Designing a nanobody against replication initiator protein A

The binder covers a patch of replication initiator protein A, from Enterococcus faecalis, where strands and loops lie beside helices. Lysines and an arginine give this surface positive charge, with valines and threonines among them.

Target: MENFQFYKSKEIYREKYYQMPKVFFTNEVYKSLSNDAKIAYMLLKDRFDNSVKNNWVDSEDNVYFIYTVAELMTLLNCREGKVSKIKKELEAVNLLKQKKGRVKKINGKIETTPNLLYLGKPNVTSEDVFKINEEQNNVNPVLAKIASTEKVSDINENPVIAK

Starting nanobody (VHH): QVQLVESGGGLVQAGGSLRLSCAASGYSVSDYNNGWFRQAPGKEREGVAAMNPEDDEALYADSVKGRFTISRDKGKNTVYLQMDSLKPEDTATYYCAAGNPDYSPSGFSHWGQGTQVTVSS

Modelled complex:
């Protein structure tokens, strides 16, 4: 039996979710990010909590990730070329920083260390807060403007069917 | 296309010297990890010397420290391994290797064909 399962109006839903920053859809800098980059940031942010649990912090108390290319390809469900493009997009807007891995001598042998990744916090401006509140409140700017400027006269009704 | 071509191997008496060269194309030697590895028959490949990008500080396996020197020449886009005070246990096929540190899980993704070094007692 194939199942389409409706959400019921009185049902309590306890799914787990990833948190997507709302500024990715209101701030013009972040709106330019590809959907792949936005999703990648969300998935990497979720890994942030695991980094703290594993004590992955540098000497300045910044949380970092240790990753392989293969792990990123699996996490982001994409090939290496897409991983590279996503990293460049996020770096360009200060949402990702990399510290390159090094070739080191460990126990008398030549070894390599992986790249460290740092997530940057989105820059949230007062304009971003305003835009987010406008979307949540569903305020109609035309009606608000009429209410704030209208003192006496009836609104001359021009049918504005296509706004 | 990245390509690495080794040269300079050969037969040498114990205590002697050889200089290996690795001509690189398709990238700048200053932008990649550069290393020399060796493999004797029946043994695992081991790193003997390496350099990080934009860094002249070299790393050496304990077995060759003080005897081998890795260097690079940006103008010729070539990596060298100067091998002095050679011992019979240095007999192996020597490979140069390079990798972009951003993309190579092991740090080295490109390898030459290898050059034989044989040290007679």
């Amino acid at each position: 039996m194939e199942n389409f399962q409706f959400y019921k109006s009185k049902e309590i839903y306890r799914e787990k979710y990833y948190q997507m920053p709302k500024v990715f859809f209101t701030n013009e800098v972040y709106k330019s990010l590809s959907n792949d980059a936005k999703i990648a940031y969300m998935l990497l942010k979720d890994r942030f909590d695991n980094s703290v649990k594993n004590n992955w912090v540098d000497s300045e108390d910044n949380v970092y990730f240790i990753y392989t290319v293969a792990e990123l390809m699996t996490l982001l469900n994409c090939r290496e070329g897409k991983v590279s493009k996503i990293k460049k997009e996020l770096e360009a807007v200060n949402l990702l920083k990399q510290k390159k891995g090094r070739v080191k001598k460990i126990n008398g042998k030549i070894e390599t260390t992986p790249n460290l990744l740092y997530l940057g916090k989105p820059n949230v401006t007062s304009e971003d807060v305003f835009k987010i509140n406008e979307e949540q409140n569903n305020v109609n700017p035309v009606l608000a403007k009429i209410a704030s400027t209208e003192k006496v006269s009836d609104i001359n009704e021009n049918p504005v069917i296509a706004k | 296309q990245v390509q690495l071509v080794e040269s300079g191997g050969g037969l040498v008496q114990a205590g002697g010297s050889l200089r290996l060269s690795c001509a690189a194309s398709g990238y700048s030697v200053s932008d990649y990890n550069n290393g020399w590895f060796r493999q004797a028959p029946g043994k695992e490949r081991e790193g003997v010397a390496a350099m990080n990008p934009e860094d002249d500080e070299a790393l050496y396996a304990d077995s060759v420290k003080g005897r081998f020197t890795i260097s690079r020449d940006k103008g010729k886009n070539t990596v060298y391994l100067q091998m002095d005070s050679l011992k019979p246990e240095d007999t192996a096929t020597y490979y140069c290797a390079a990798g972009n540190p951003d993309y190579s899980p092991s740090g080295f993704s490109h390898w030459g064909q290898g050059t034989q070094v044989t040290v007679s007692s």

Numbering is sequential along each chain. All structures and binding changes here are computed, and none has been checked by experiment.

Initially, binder Asn33 in CDR1, Ala50, Asn52 and Leu59 in CDR2, and Phe108 in CDR3 surround target Val103. Binder Asp55 and framework Asp62 form salt bridges with target Arg102 and Lys105, while the CDR3 backbone hydrogen-bonds to target Thr112 and Asn115. Each candidate is built from and compared with the template, the best design so far. Edits always refer to the binder.

What happens with S28T + E54D + Y103D? Prediction: affinity is essentially unchanged, and the template stays. Positions 28 in CDR1 and 54 in CDR2 make no lasting contact before or after. In CDR3, Tyr103 only grazes target Val69 and Glu80, so there may be little to lose, and its replacement makes a backbone hydrogen bond to target Asn115.

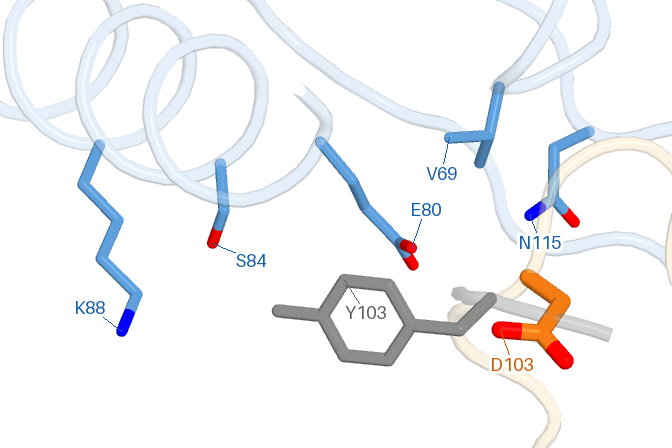
Y103D near target Val69, Glu80 and Asn115, with the old side chain gray, the new one orange and target residues blue. Here and below, any dashes link polar atoms that lie close in one sampled model; only those that persist from model to model count as bonds in the text.

How does N52Y + L59V fare in CDR2? Prediction: it scores far below the template and is dropped. Binder Asn52 lies against target Arg102 and hydrogen-bonds to the Val103 backbone, while binder Leu59 covers target Val103 and Lys104. The candidate has no reliable docked position. A tyrosine ring may fit poorly where a small amide sat, though the shorter valine could also contribute.

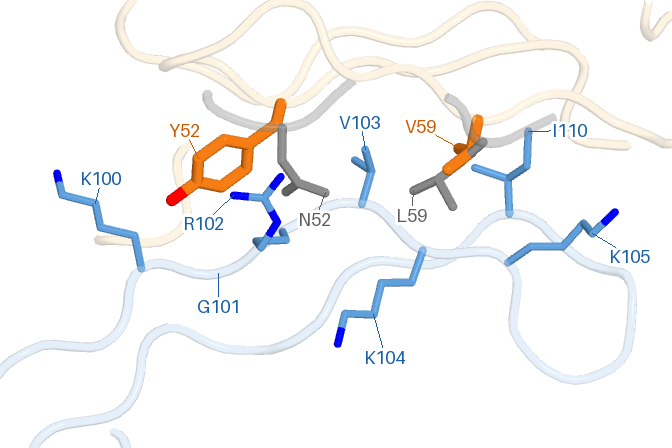
N52Y and L59V beside target Arg102, Val103 and Lys104.

What about N33K + P53M + L59R + D102Y? Prediction: the set is expected to reduce affinity sharply and is not kept. Binder Asn33 and Leu59 contact target Val103, Pro53 brushes target Arg102, and Asp102 bonds through its backbone to target Asn115. The new binding arrangement is uncertain, but two added positive charges and a lost acid plausibly suit this basic surface poorly.

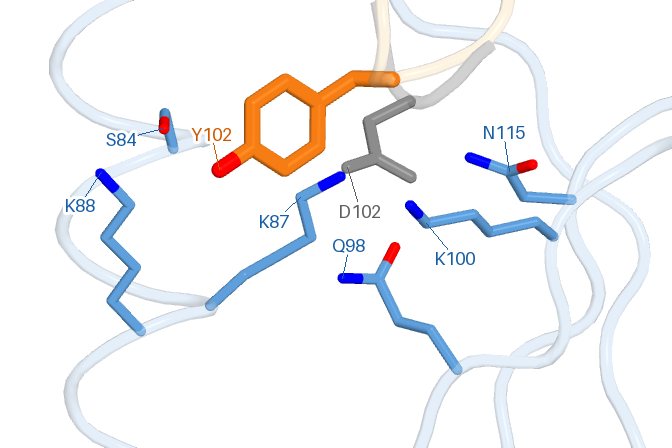
D102Y, overlaid on the template's pose, near target Lys87, Lys100 and Asn115.

Where does D55Q + P101R + Y103F rank? Prediction: below the template, which stays. Neutral glutamine cannot reproduce binder Asp55's salt bridge to target Arg102. The CDR3 edits replace a proline whose backbone bonds to target Asn115 and remove the Tyr103 hydroxyl. With no dependable model of the complex, the lost charge pair is only a suspect.

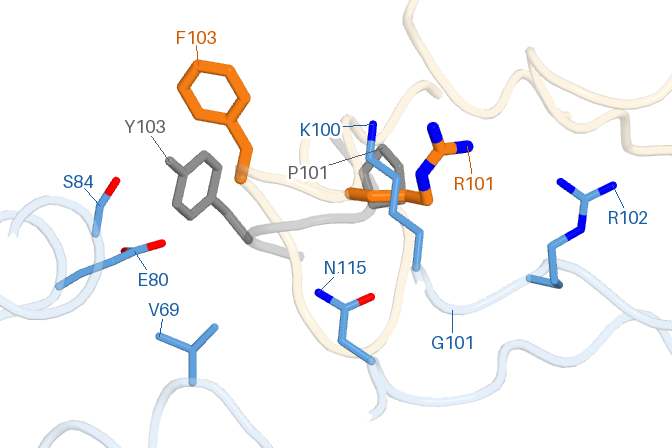
P101R and Y103F, overlaid on the template's pose, near target Val69, Glu80, Arg102 and Asn115.

What does D102L + P105N do in CDR3? Prediction: no appreciable change in affinity, so neither edit is retained. Binder position 102 trades its backbone bond to target Asn115 for one to Lys87, and the leucine rests on target Lys100. Position 105 goes from skimming target Thr112 to contacting Thr68, while binder Ser106 loses its backbone bond to Thr112. These changes may simply cancel.

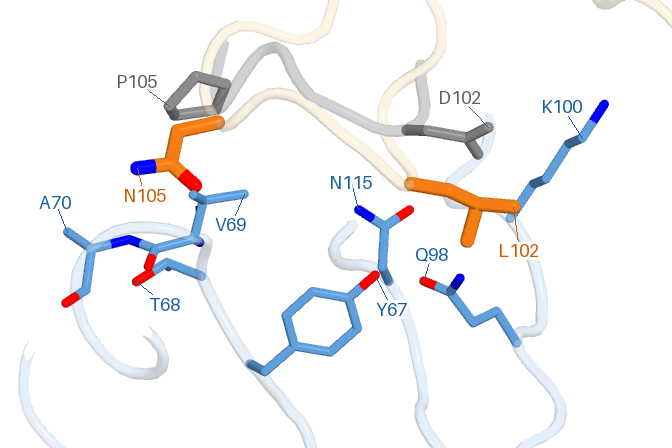
D102L and P105N near target Thr68, Lys100 and Asn115.

And Y103G + G107D + F108G, in the same loop? Prediction: the candidate scores below the template and is set aside. Binder Tyr103 and Gly107 touch the target only lightly, but Phe108 sits against target Val103 and Thr112. No convincing placement emerges. Replacing two rings with glycine removes packing surface and may loosen the loop.

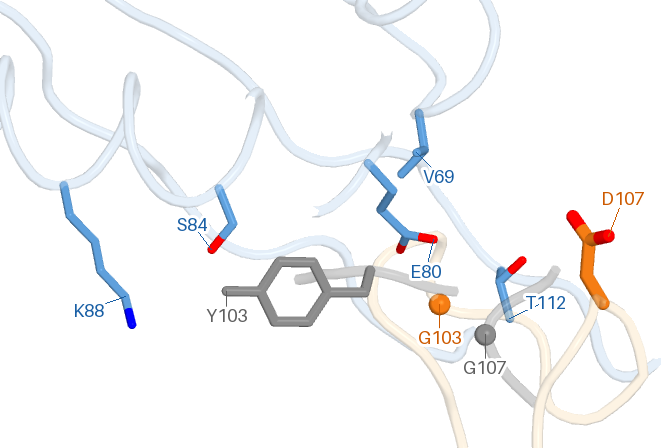
Y103G and G107D, overlaid on the template's pose, near target Val69, Glu80 and Thr112.

What follows from A50S + D55Q + L59W + Y103W? Prediction: a large expected reduction in affinity, leaving the template in place. Binder Ala50 becomes polar and Leu59 much bulkier, both beside target Val103. The Asp55 charge facing target Arg102 disappears, and the ring near target Val69 grows. The candidate cannot be placed reliably, and no single edit can be blamed.

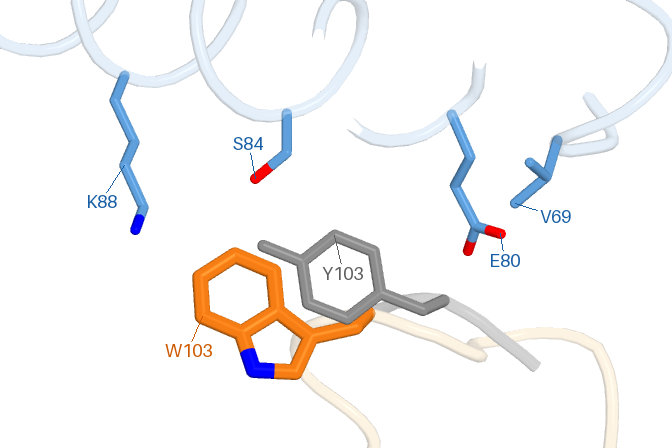
Y103W, overlaid on the template's pose, near target Val69 and Glu80.

How does D102A + G107L + F108Y compare? Prediction: it scores below the template and is discarded. In the template, binder Asp102 bonds through its backbone to target Asn115, Gly107 grazes Thr112, and Phe108 covers Val103 and Thr112. The new contacts are unresolved, although a leucine and an extra hydroxyl could crowd the approach to target Thr112.

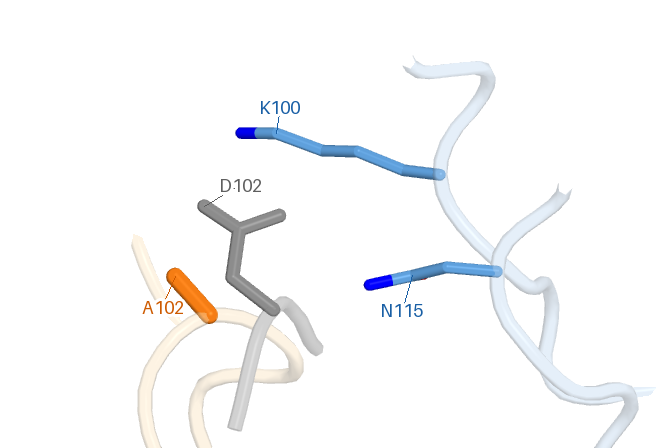
D102A, overlaid on the template's pose, near target Lys100 and Asn115.

What is the effect of L59E + P101R? Prediction: it scores level with the template, which stays. Binder Glu59 keeps contact with target Lys104 but gives up Val103, and framework Tyr60 loses its backbone bond to target Lys105. Meanwhile binder Arg101 hydrogen-bonds to the backbones of target Gly101 and Thr113 and lies along Arg102, Pro114 and Asn115. Gains in CDR3 may offset losses around CDR2.

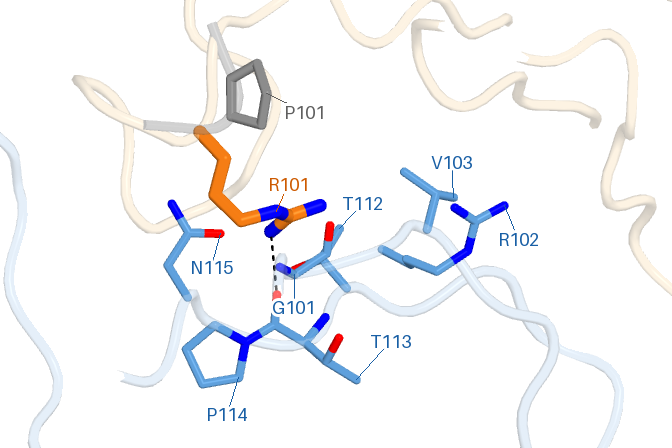
P101R among target Gly101, Thr113, Pro114 and Asn115, with the old binder overlaid on the new pose.

What happens with N33L + Y103W? Prediction: the pair is expected to enhance affinity and becomes the template. Binder Leu33 contacts target Arg102 as well as Val103, plausibly because leucine suits their nonpolar carbons better than asparagine does. Binder Trp103 turns a glancing touch into packing against target Val69, Ala70 and Glu80, and binder Asp102 gains a backbone bond to Val69. Either edit could account for the gain.

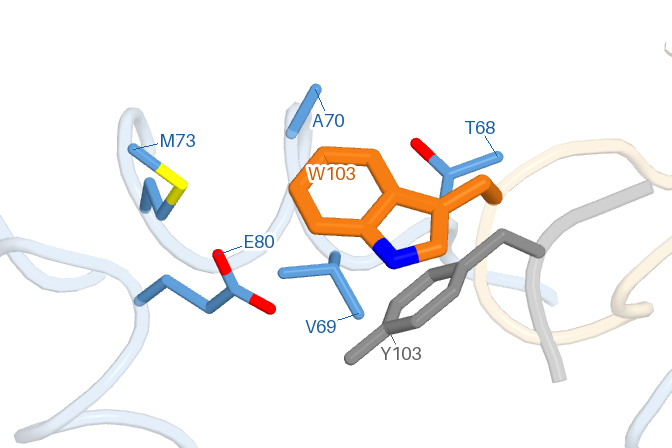
Y103W against target Val69, Ala70 and Glu80, with the old binder overlaid on the new pose.

How does N52V + L59R fare on this template? Prediction: it scores far lower and is dropped, with no trustworthy bound arrangement. Valine has no side-chain group to replace binder Asn52's hydrogen bond to the target Val103 backbone. Arginine swaps Leu59's nonpolar contact for a positive charge near target Lys104. Both are plausible costs.

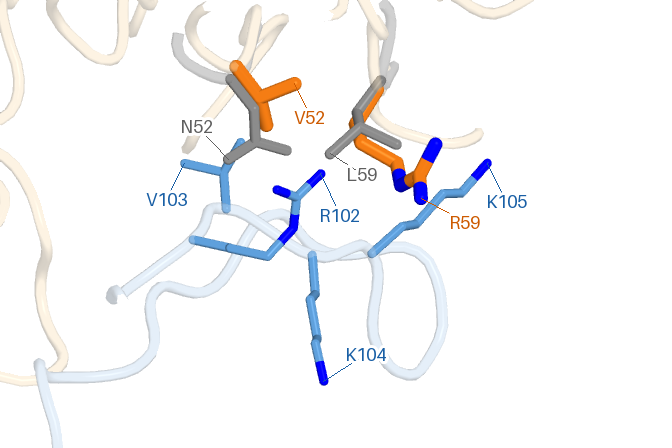
N52V and L59R, overlaid on the template's pose, beside target Arg102, Val103 and Lys104.

What about S28T + E57D + W103Y? Prediction: it scores above the template, and all three edits carry forward. Positions 28 and 57 stay clear of the target. The restored binder Tyr103 lies against target Val69, Leu72 and Glu80. Binder Pro101 gains backbone bonds to target Gly101 and Asn115, while Asp102 trades its bond to Val69 for one to Lys87. The cause is unclear, but tryptophan is evidently dispensable.

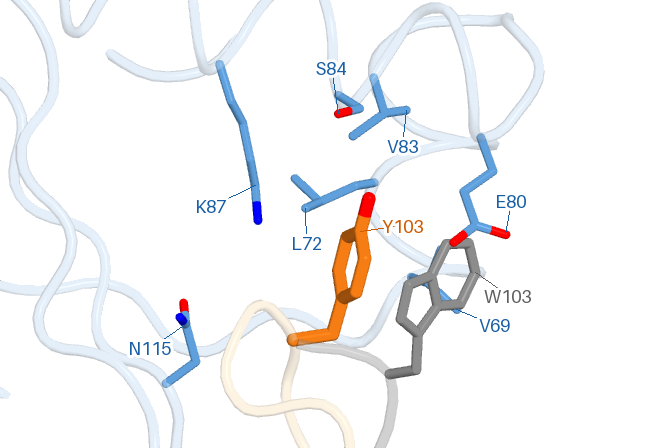
W103Y near target Val69, Leu72 and Glu80, with the old binder overlaid on the new pose.

What does S106D + F108P do? Prediction: it is expected to reduce affinity greatly, and the template stays. Binder Ser106 hydrogen-bonds to the target Thr113 backbone, whereas aspartate only brushes Thr112. Proline loses Phe108's contacts with target Val103 and Thr112, and binder Pro101 loses its backbone bonds. A new salt bridge from binder Asp102 to target Lys87 apparently cannot compensate.

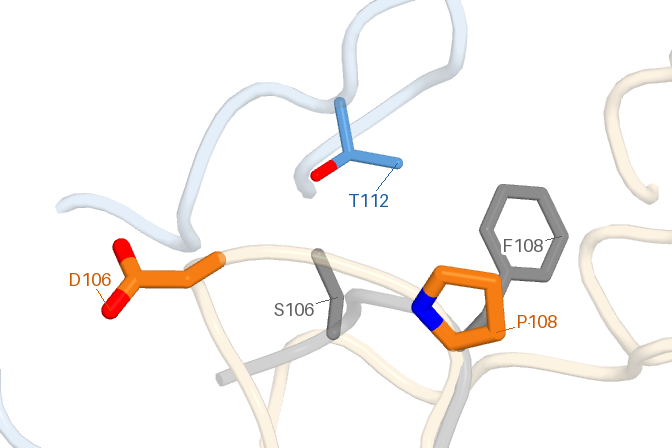
S106D and F108P near target Thr112, with the old binder overlaid on the new pose.

Where does S30D + P53A + D102Q + S109T rank? Prediction: above the template, which it replaces. Positions 30, 53 and 109 have no persistent contact before or after. Binder Gln102 gives up the aspartate's links to target Lys87, Lys100 and Asn115, instead resting on Val69 and bonding to it backbone to backbone. Binder Glu54 and Asp57 now form salt bridges with target Lys100 and Arg102, and Leu33 reaches target Thr112. The benefit may come from this wider resettling.

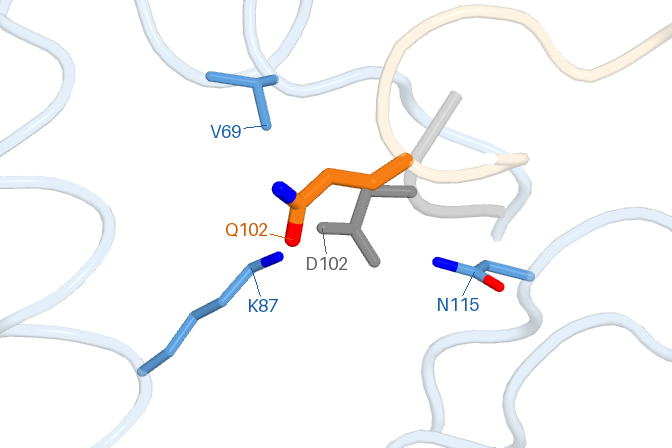
D102Q near target Val69, Lys87 and Asn115, with the old binder overlaid on the new pose.

What follows from L59I + G99V? Prediction: the pair is expected to enhance affinity, and both edits are kept. Binder Ile59 retains leucine's contacts with target Val103 and Lys104 and adds Lys105 and Ile110. Binder Val99 in CDR3 just touches target Thr112, where glycine made no lasting contact, and binder Glu54 loses its salt bridge. Isoleucine's broader packing is the likelier explanation, though it is not tested alone.

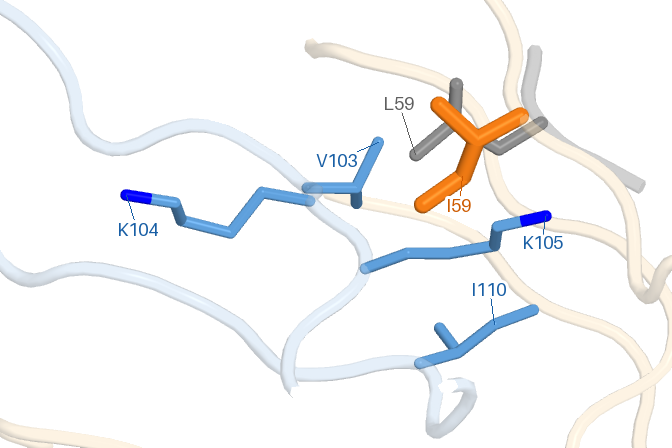
L59I against target Val103, Lys104, Lys105 and Ile110.

How does N52D + Y103F + P105F compare? Prediction: it scores far below the template and is not adopted. Binder Asp52 keeps the bond to the target Val103 backbone and gains a salt bridge to Arg102, while binder Asp57 loses its own. Phe103 adds contact with target Leu72 and Val83 but lacks tyrosine's hydrogen bond to Glu80. Phe105, replacing a barely engaged proline, meets target Ile66 and Thr68. Crowded acids or the missing hydroxyl might matter, but the contacts do not readily explain so large a drop.

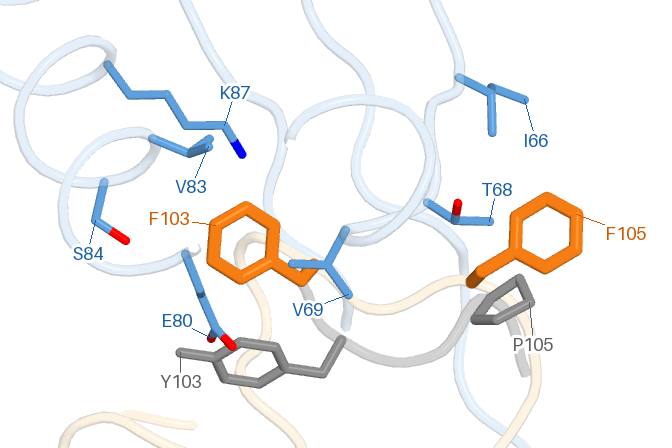
Y103F and P105F near target Ile66, Thr68, Val69 and Glu80.

The best design overall carries S28T + S30D + N33L + P53A + E57D + L59I + G99V + D102Q + S109T. Its predicted affinity is far above the start's, and its interface is modelled with moderate confidence.

Final nanobody: QVQLVESGGGLVQAGGSLRLSCAASGYTVDDYLNGWFRQAPGKEREGVAAMNAEDDDAIYADSVKGRFTISRDKGKNTVYLQMDSLKPEDTATYYCAAVNPQYSPSGFTHWGQGTQVTVSS

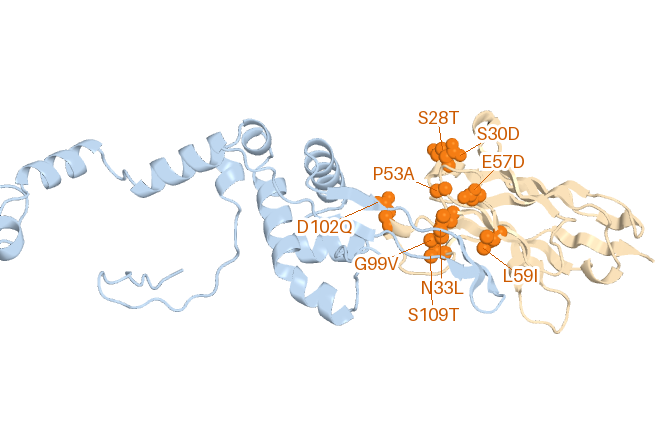
The final complex, with the target pale blue, the binder pale orange and side chains that differ from the start as orange spheres.

Because edits always come in groups, the preferences at individual positions are inferences. The predictions favor nonpolar packing around target Val103 and Ile110, supplied by binder Leu33, Ala50 and Ile59, with binder Asn52 bonding to the Val103 backbone. They favor acids facing the target's positive charges: binder Asp55 and Asp57 at Arg102, and Asp62 at Lys105. In CDR3, they favor Gln102 against target Val69, Tyr103 bonding to target Glu80, and Phe108 against target Thr112.

They disfavor candidates that replace binder Asn52 or Phe108, neutralize Asp55, or put valine, arginine or tryptophan at position 59. Arginine is tolerated at binder position 101, so positive charge is best avoided mainly where the binder faces target Val103 and its neighboring basic residues.